The target is a bacterial inorganic pyrophosphatase.

Target sequence: MNLEKIGHGESPDKVHALIEIPYGSNIKYELDKESGAIWVDRVMYSAMFYPANYGFVPNTLAADGDPADIMVLCDYPVVPGSVIKCRLIGVLVMEDESGMDEKLLAVPVSKVDPTYDHITTIEDLPKHTLDKIKNFFETYKILEPNKWVKVKEYKGKEEAEKILEEAIQNYK

Starting minibinder: NSPGERRRLNRRLAALLRIEHALIALVRALKRAIKRTQHAYQFDGDPALKRRIDRLERILARVYKPFRATYRQIDETREALQ

Here is the predicted structure of the unmutated complex.
């Protein structure tokens, strides 16, 4: 796997998301950069399942020293290690024991999956979908000692694009 | 901005990027050490490894503050240069 050649895509309308954790997974998969393999980090302590395909944007540096996190909405799980072309629709802002954390929210580009073509911003998603994602992040660490999450709010596409651009600029 | 102001902002940006580069290297090294120690602890349960994880996490927490501040100042300086 060559993250440098994969890159971050053609932001903001064609972002590359490398998926580590499939939609519906109770297993935390993680890319090991040294080996290039996807490893099972652990089975989650809670009986919960990831509410979206979850991963990162290659060649980015977020404010926590890791690549920018991204969720890609799709009705199906994506195989760990797959790169999916997507477009940003918003960002979920939260805080945990290490400080502020942002998770980009995206949908596949139309050529990959036209199902979400009518979704351009957070407000176009069903409220219950947003509530499920929020509830997942509020609770998924509850059985882990000294870990907590306070989910704050969703923000729109413009803020998501700003966050991603900052992460792209800071990677170098 | 004026030529003098632009020159000052560029010098500030260069200094901030040097600081950020050092802090990124430190954050990444600490995260790798924590990860390796956690994997060893999961395998044999040695209390000394647990204490090492806790110490490394406290150090990383102290590094995050200047790193986040530098990250924000770089973004602000780039915006001013634009």
């Amino acid at each position: 796997m060559n993250l440098e050649k994969i890159g971050h895509g053609e932001s903001p309308d064609k972002v590359h998301a490398l998926i580590e954790i499939p939609y519906g997974s109770n297993i935390k998969y993680e890319l090991d950069k040294e080996s290039g393999a996807i490893w099972v980090d652990r089975v989650m302590y809670s009986a919960m399942f990831y509410p979206a395909n979850y991963g990162f944007v290659p060649n980015t540096l977020a404010a926590d020293g890791d690549p920018a996190d991204i969720m890609v909405l799709c009705d199906y799980p994506v195989v760990p290690g797959s790169v999916i072309k997507c477009r940003l629709i918003g960002v979920l802002v939260m805080e945990d024991e290490s400080g502020m954390d942002e998770k980009l929210l995206a949908v596949p580009v139309s050529k990959v999956d036209p199902t979400y073509d009518h979704i351009t911003t957070i407000e176009d998603l069903p409220k219950h979908t947003l509530d499920k994602i929020k509830n997942f992040f509020e609770t998924y660490k509850i059985l882990e000692p000294n870990k907590w999450v306070k989910v704050k709010e969703y923000k729109g596409k413009e803020e998501a694009e700003k966050i991603l651009e900052e992460a792209i600029q800071n990677y170098k | 901005n004026s030529p003098g102001e632009r020159r000052r902002l560029n010098r500030r940006l260069a200094a901030l990027l040097r600081i950020e580069h050092a802090l990124i290297a430190l954050v990444r090294a600490l995260k790798r050490a924590i990860k390796r120690t956690q994997h060893a602890y999961q395998f044999d349960g040695d209390p000394a490894l647990k204490r090492r994880i806790d110490r490394l996490e406290r150090i990383l927490a102290r590094v995050y503050k200047p790193f986040r501040a530098t990250y924000r100042q770089i973004d602000e300086t780039r915006e001013a240069l634009q």

All structures and effects described here are predicted by a model rather than measured, so real binding may differ.

The first mutant is K31T. The binder's K31, on helix 1, forms a salt bridge with target D66 and hydrogen-bonds to the backbone of target D64. With K31T, predicted target binding is diminished. The model finds no reliable placement for this mutant, probably because threonine is short and uncharged and can replace neither interaction.

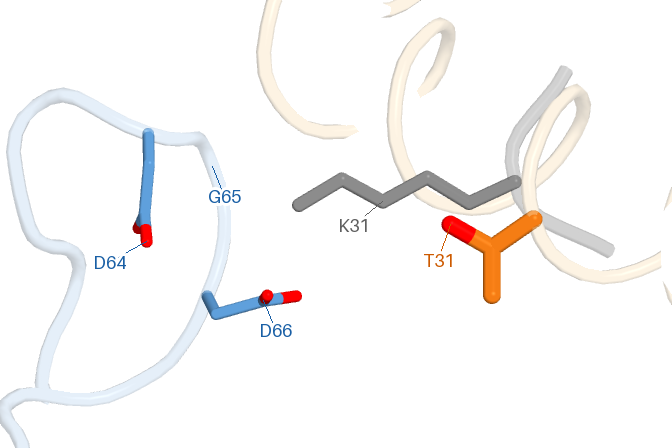
K31T overlaid on the parent's pose near target D64, G65 and D66, with the old side chain gray, the new one orange and target residues blue. Here and below, any dashes link polar atoms that lie close in one sampled model; only those that persist from model to model count as bonds in the text.

Y71R changes a helix 2 tyrosine that rests against target A62, A63 and N170 and hydrogen-bonds to the backbone of target L61. Predicted affinity is compromised. The binding mode becomes uncertain, but a flexible, charged chain is plausibly a poor substitute for a ring lying on two alanines.

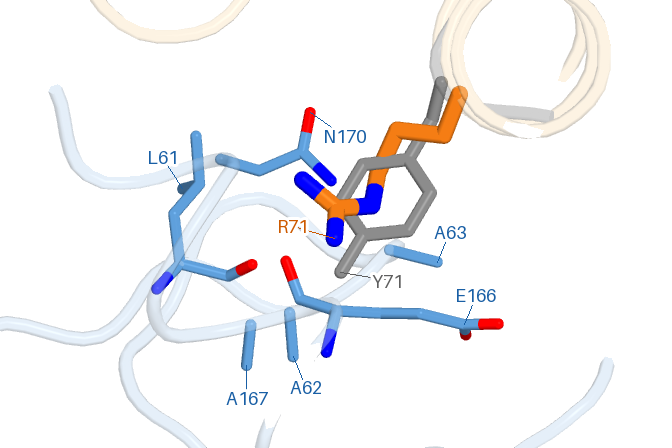
Y71R overlaid on the parent's pose, with target L61, A62, A63 and N170.

K31A returns to the lysine that links to target D64 and D66. In summary, it is a predicted setback. Again no dependable complex emerges. Since alanine and threonine both fall short, the lysine's reach and charge likely matter.

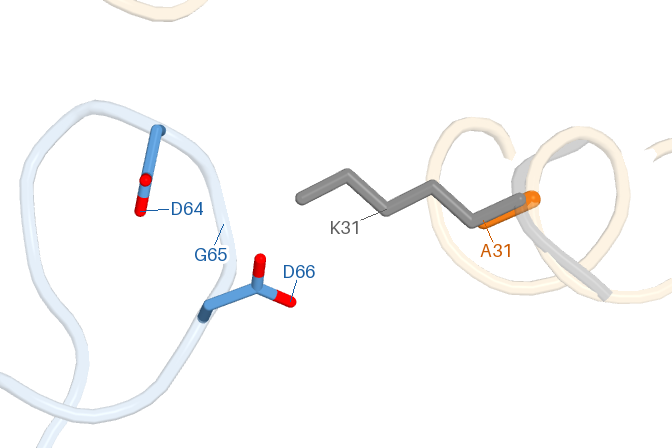
K31A superimposed on the parent's pose beside target D64, G65 and D66.

The next mutant combines R28H, R68L and R78M. On helix 1, R28 only grazes target L61 and G65. On helix 2, R68 hydrogen-bonds to the target backbone at A63, S98 and M100, and R78 leans on target Q169. What the trio does, basically, is reduce expected binding. The model cannot place it with confidence. Leucine's inability to make those hydrogen bonds is one suspect, though the edits cannot be separated.

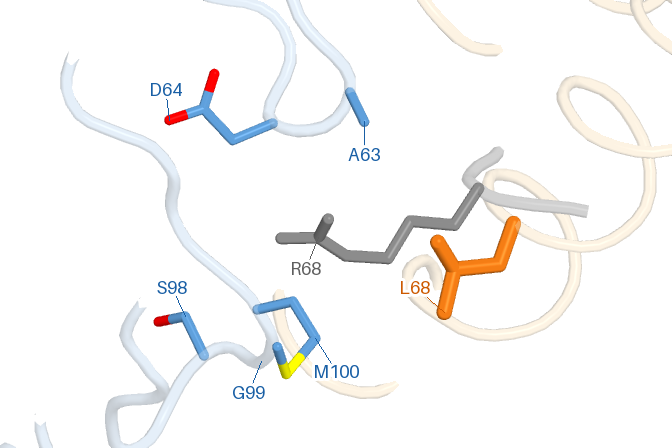
R68L overlaid on the parent's pose, with target A63, S98 and M100.

D75R replaces a helix 2 aspartate that hydrogen-bonds to target N170 and sits against the likewise negative target E166. Modelled against the target, it shows a gain in affinity. R75 forms a salt bridge with that glutamate, so the likely explanation is repulsion turned into attraction. Binder Y71 also picks up target E166, while binder R68 loses its hydrogen bond to target A63. D75R joins the parent sequence.

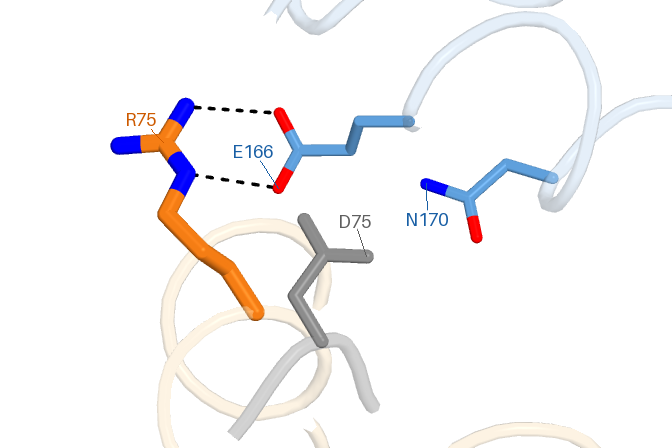
D75R beside target E166 and N170.

Y64M, also on helix 2, removes a tyrosine that touches target D64 and S98 and hydrogen-bonds to the former's backbone. This binder is predicted to be far tighter than the parent sequence, and the edit is kept. M64 retains only the packing against target D64, and binder Y71 loses a hydrogen bond to target N170. These contacts don't explain the gain, although a slimmer, flexible side chain may fit the target loop more easily.

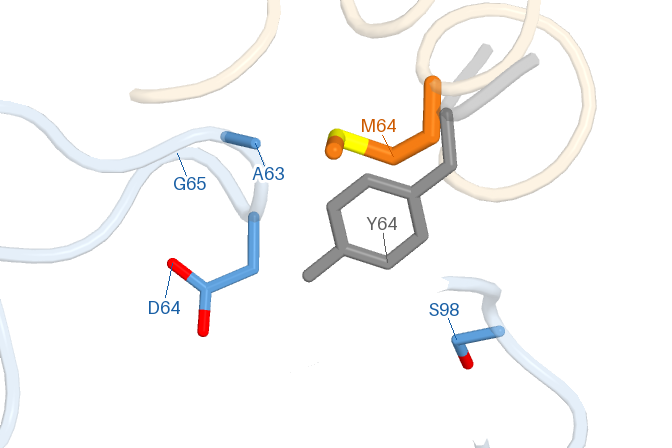
Y64M with target A63, D64, G65 and S98.

E20Q, R68W and E79Q come together. Binder E20, on helix 1, touches target N170, and binder E79, on helix 2, pairs with target K162. Binder R68 lies against target D64 and G99 while bonding to the target backbone at S98 and M100. Computed target binding is diminished. Q20 adds contact with target L61, but W68 keeps only target G99, and Q79 has no stable partner. The lost hydrogen bonds and salt bridge could both contribute.

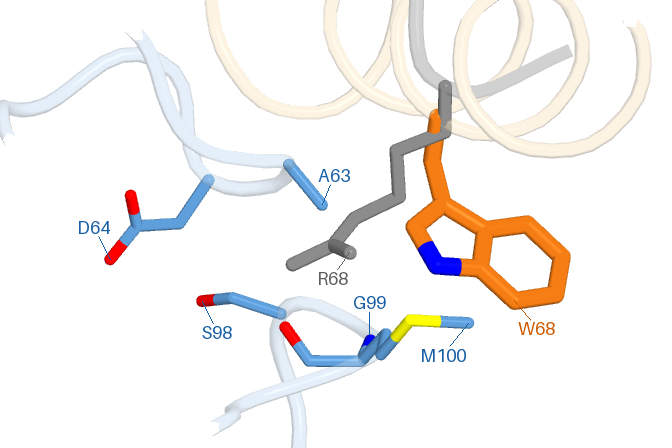
R68W with target D64, S98, G99 and M100.

Next come E20L, L26P and Y71F. Binder E20 touches target N170, while L26, on helix 1, has no lasting target contact. Binder Y71 meets target L61, A62, A63, E166 and N170, with a hydrogen bond to the L61 backbone. Predicted affinity is improved, and all three edits enter the parent sequence.

L20 reaches both target L61 and N170, and F71 keeps the tyrosine's partners except L61. Binder H21 gains a hydrogen bond to the backbone of target N170, and binder K31 adds packing against target D66. Better nonpolar packing is a reasonable guess, but no single edit can take the credit. Proline usually strains a helix, so P26 may just be a passenger.

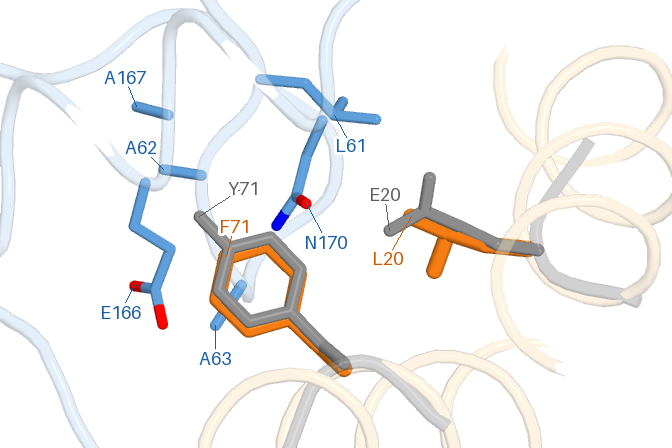
Y71F and E20L with target L61, A62, A63, E166 and N170.

Another mutant carries I24F, V27E and R75P. On helix 1, I24 rests on target L61 and V27 skims target G65, while binder R75 now bridges target E102 and E166. The prediction amounts to a large setback. F24 still meets target L61, but E27 lands near the negative target D66, P75 loses the salt bridges, and binder K31 stops packing against target G65 and D66. Repulsion, lost charge pairing and a distorted helix may all play a part.

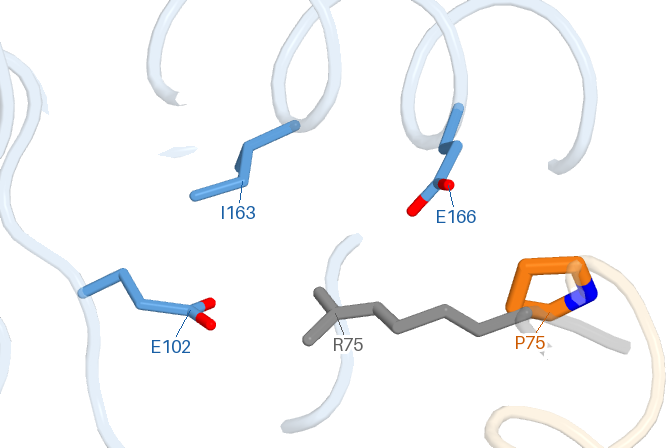
R75P with target E102, I163 and E166.

F67K swaps out a helix 2 ring that covers target L61, A63 and G65. What it does, basically, is sharply reduce predicted binding. K67 hydrogen-bonds to the target backbone at A63 and D64, but binder L20, H21 and K31 each lose packing, and binder R28 ends up near the positive target K33. The new polar bonds apparently cannot repay the loss of hydrophobic cover.

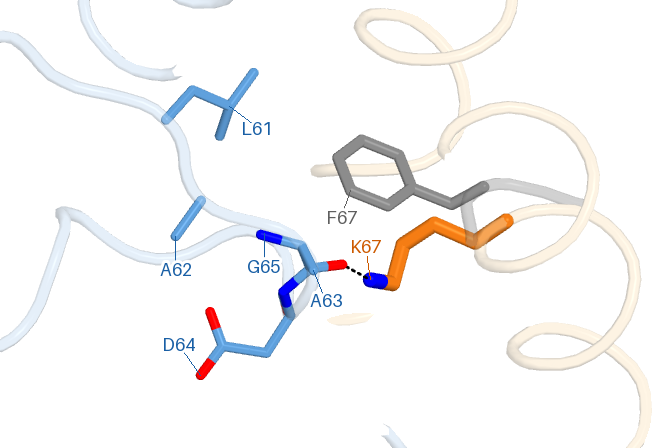
F67K against the target loop from L61 to G65.

R68H alters only the arginine that contacts target A63, D64 and G99 and bonds to the target backbone at S98 and M100. Modelled against the target, it shows a loss in affinity. H68 hardly reaches the surface, and binder F67 and F71 lose target A63 and N170, respectively. Arginine's length seems necessary to span the two target loops.

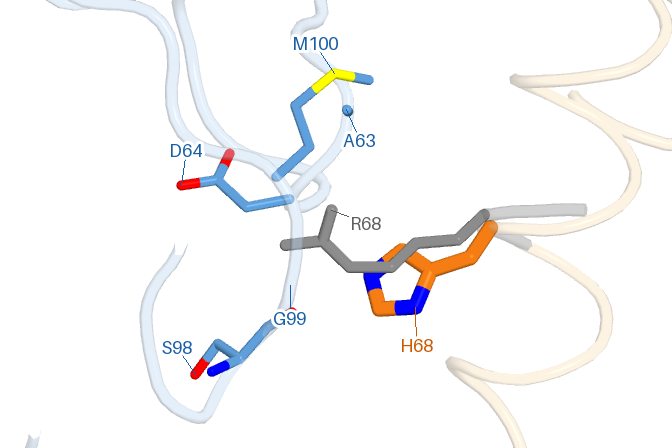
R68H with target A63, D64, S98, G99 and M100.

H39L changes a helix 1 histidine lying against target W39. Predicted binding is about on par with the parent sequence, which keeps H39. L39 touches the same tryptophan, and binder R36 gains a salt bridge to target D32 and contact with target E34, without evident benefit. Either side chain appears to supply adequate packing.

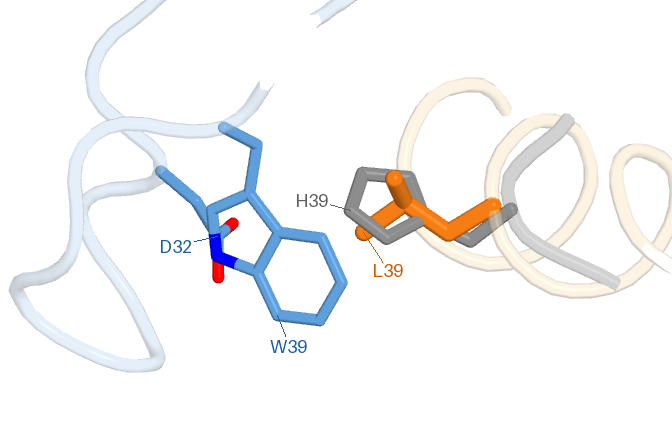
H39L beside target D32 and W39.

I24R, I74M and R75D affect the isoleucine on target L61, a helix 2 isoleucine that brushes target N170, and the arginine paired with target E102 and E166. Expected target binding is diminished. R24 keeps its contact and adds a backbone hydrogen bond to target Y171, and M74 remains marginal. D75 again faces the like charge of target E166, while binder R68 loses packing. The earlier D75R result makes the charge reversal a likely contributor.

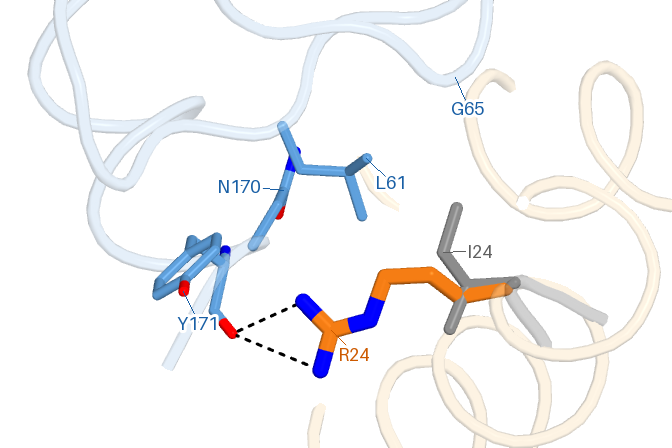
I24R with target L61, G65, N170 and Y171.

Q42W replaces a helix 1 glutamine that hydrogen-bonds to the backbone of target D41. Computed affinity is compromised. W42 touches that aspartate without the bond, and binder K31 loses contact with target G65. Bulk seems a poor trade for a well-placed amide.

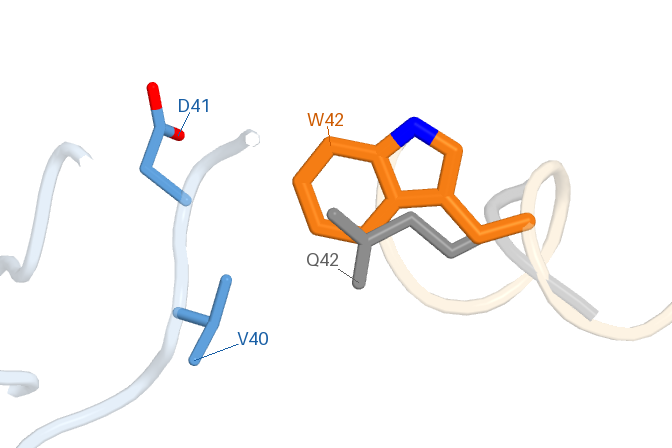
Q42W beside target V40 and D41.

R68Y, R75H and R78M change three helix 2 arginines. The first bonds to the backbone of target S98 and M100, the second pairs with target E102 and E166, and the third hydrogen-bonds to target Q169 and N170. In summary, this is a large predicted setback. Y68 keeps the bond to target M100 but not S98, H75 hydrogen-bonds to target E166 without a salt bridge, and M78 merely rests against target E166 and Q169. Several weakened polar links probably add up.

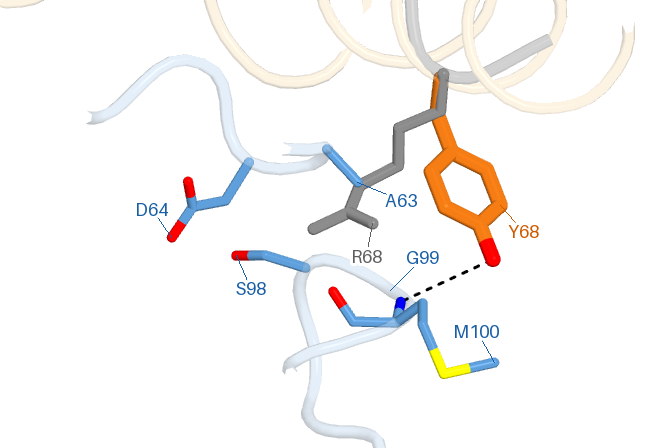
R68Y with target A63, S98, G99 and M100.

F71V replaces the ring that spans target A62, A63, E166 and N170. Against the target, the model gives a loss in affinity. V71 reaches only target A63, and binder H21 and R78 lose target K172 and Q169, respectively. Valine is probably too small, which together with Y71R suggests a preference for an aromatic ring.

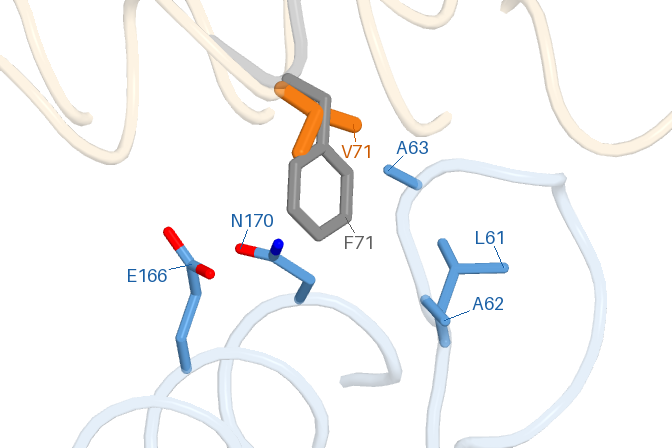
F71V with target A62, A63, E166 and N170.

The best design overall carries E20L, L26P, Y64M, Y71F and D75R. It has a confidently modelled interface and is predicted to bind far better than the start.

Final sequence: NSPGERRRLNRRLAALLRILHALIAPVRALKRAIKRTQHAYQFDGDPALKRRIDRLERILARVMKPFRATFRQIRETREALQ

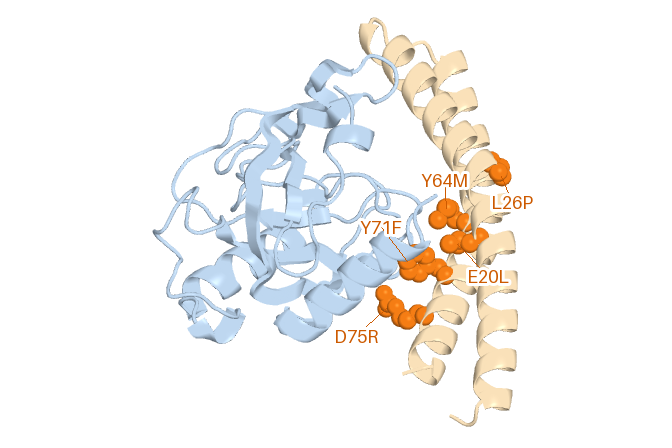
The final complex, with the target pale blue, the binder pale orange and side chains that differ from the start as orange spheres.

The predictions favor nonpolar cover over the target's L61 to G65 loop: phenylalanines at binder positions 67 and 71, and methionine rather than tyrosine at 64. Binder L20 and I24 also sit on this loop, though neither position was tested alone.

Around that patch, the model prefers long, positive side chains on the binder: K31 for target D66, R68 for the target backbone at S98 and M100, and R75 for target E102 and E166. Glutamine is favored over tryptophan at binder position 42, while 39 accepts histidine or leucine. The predictions argue against shortening binder K31 or R68, trading either ring for a charged residue, or shrinking F71. They also disfavor placing an acid opposite target E166 and, less certainly, target D66.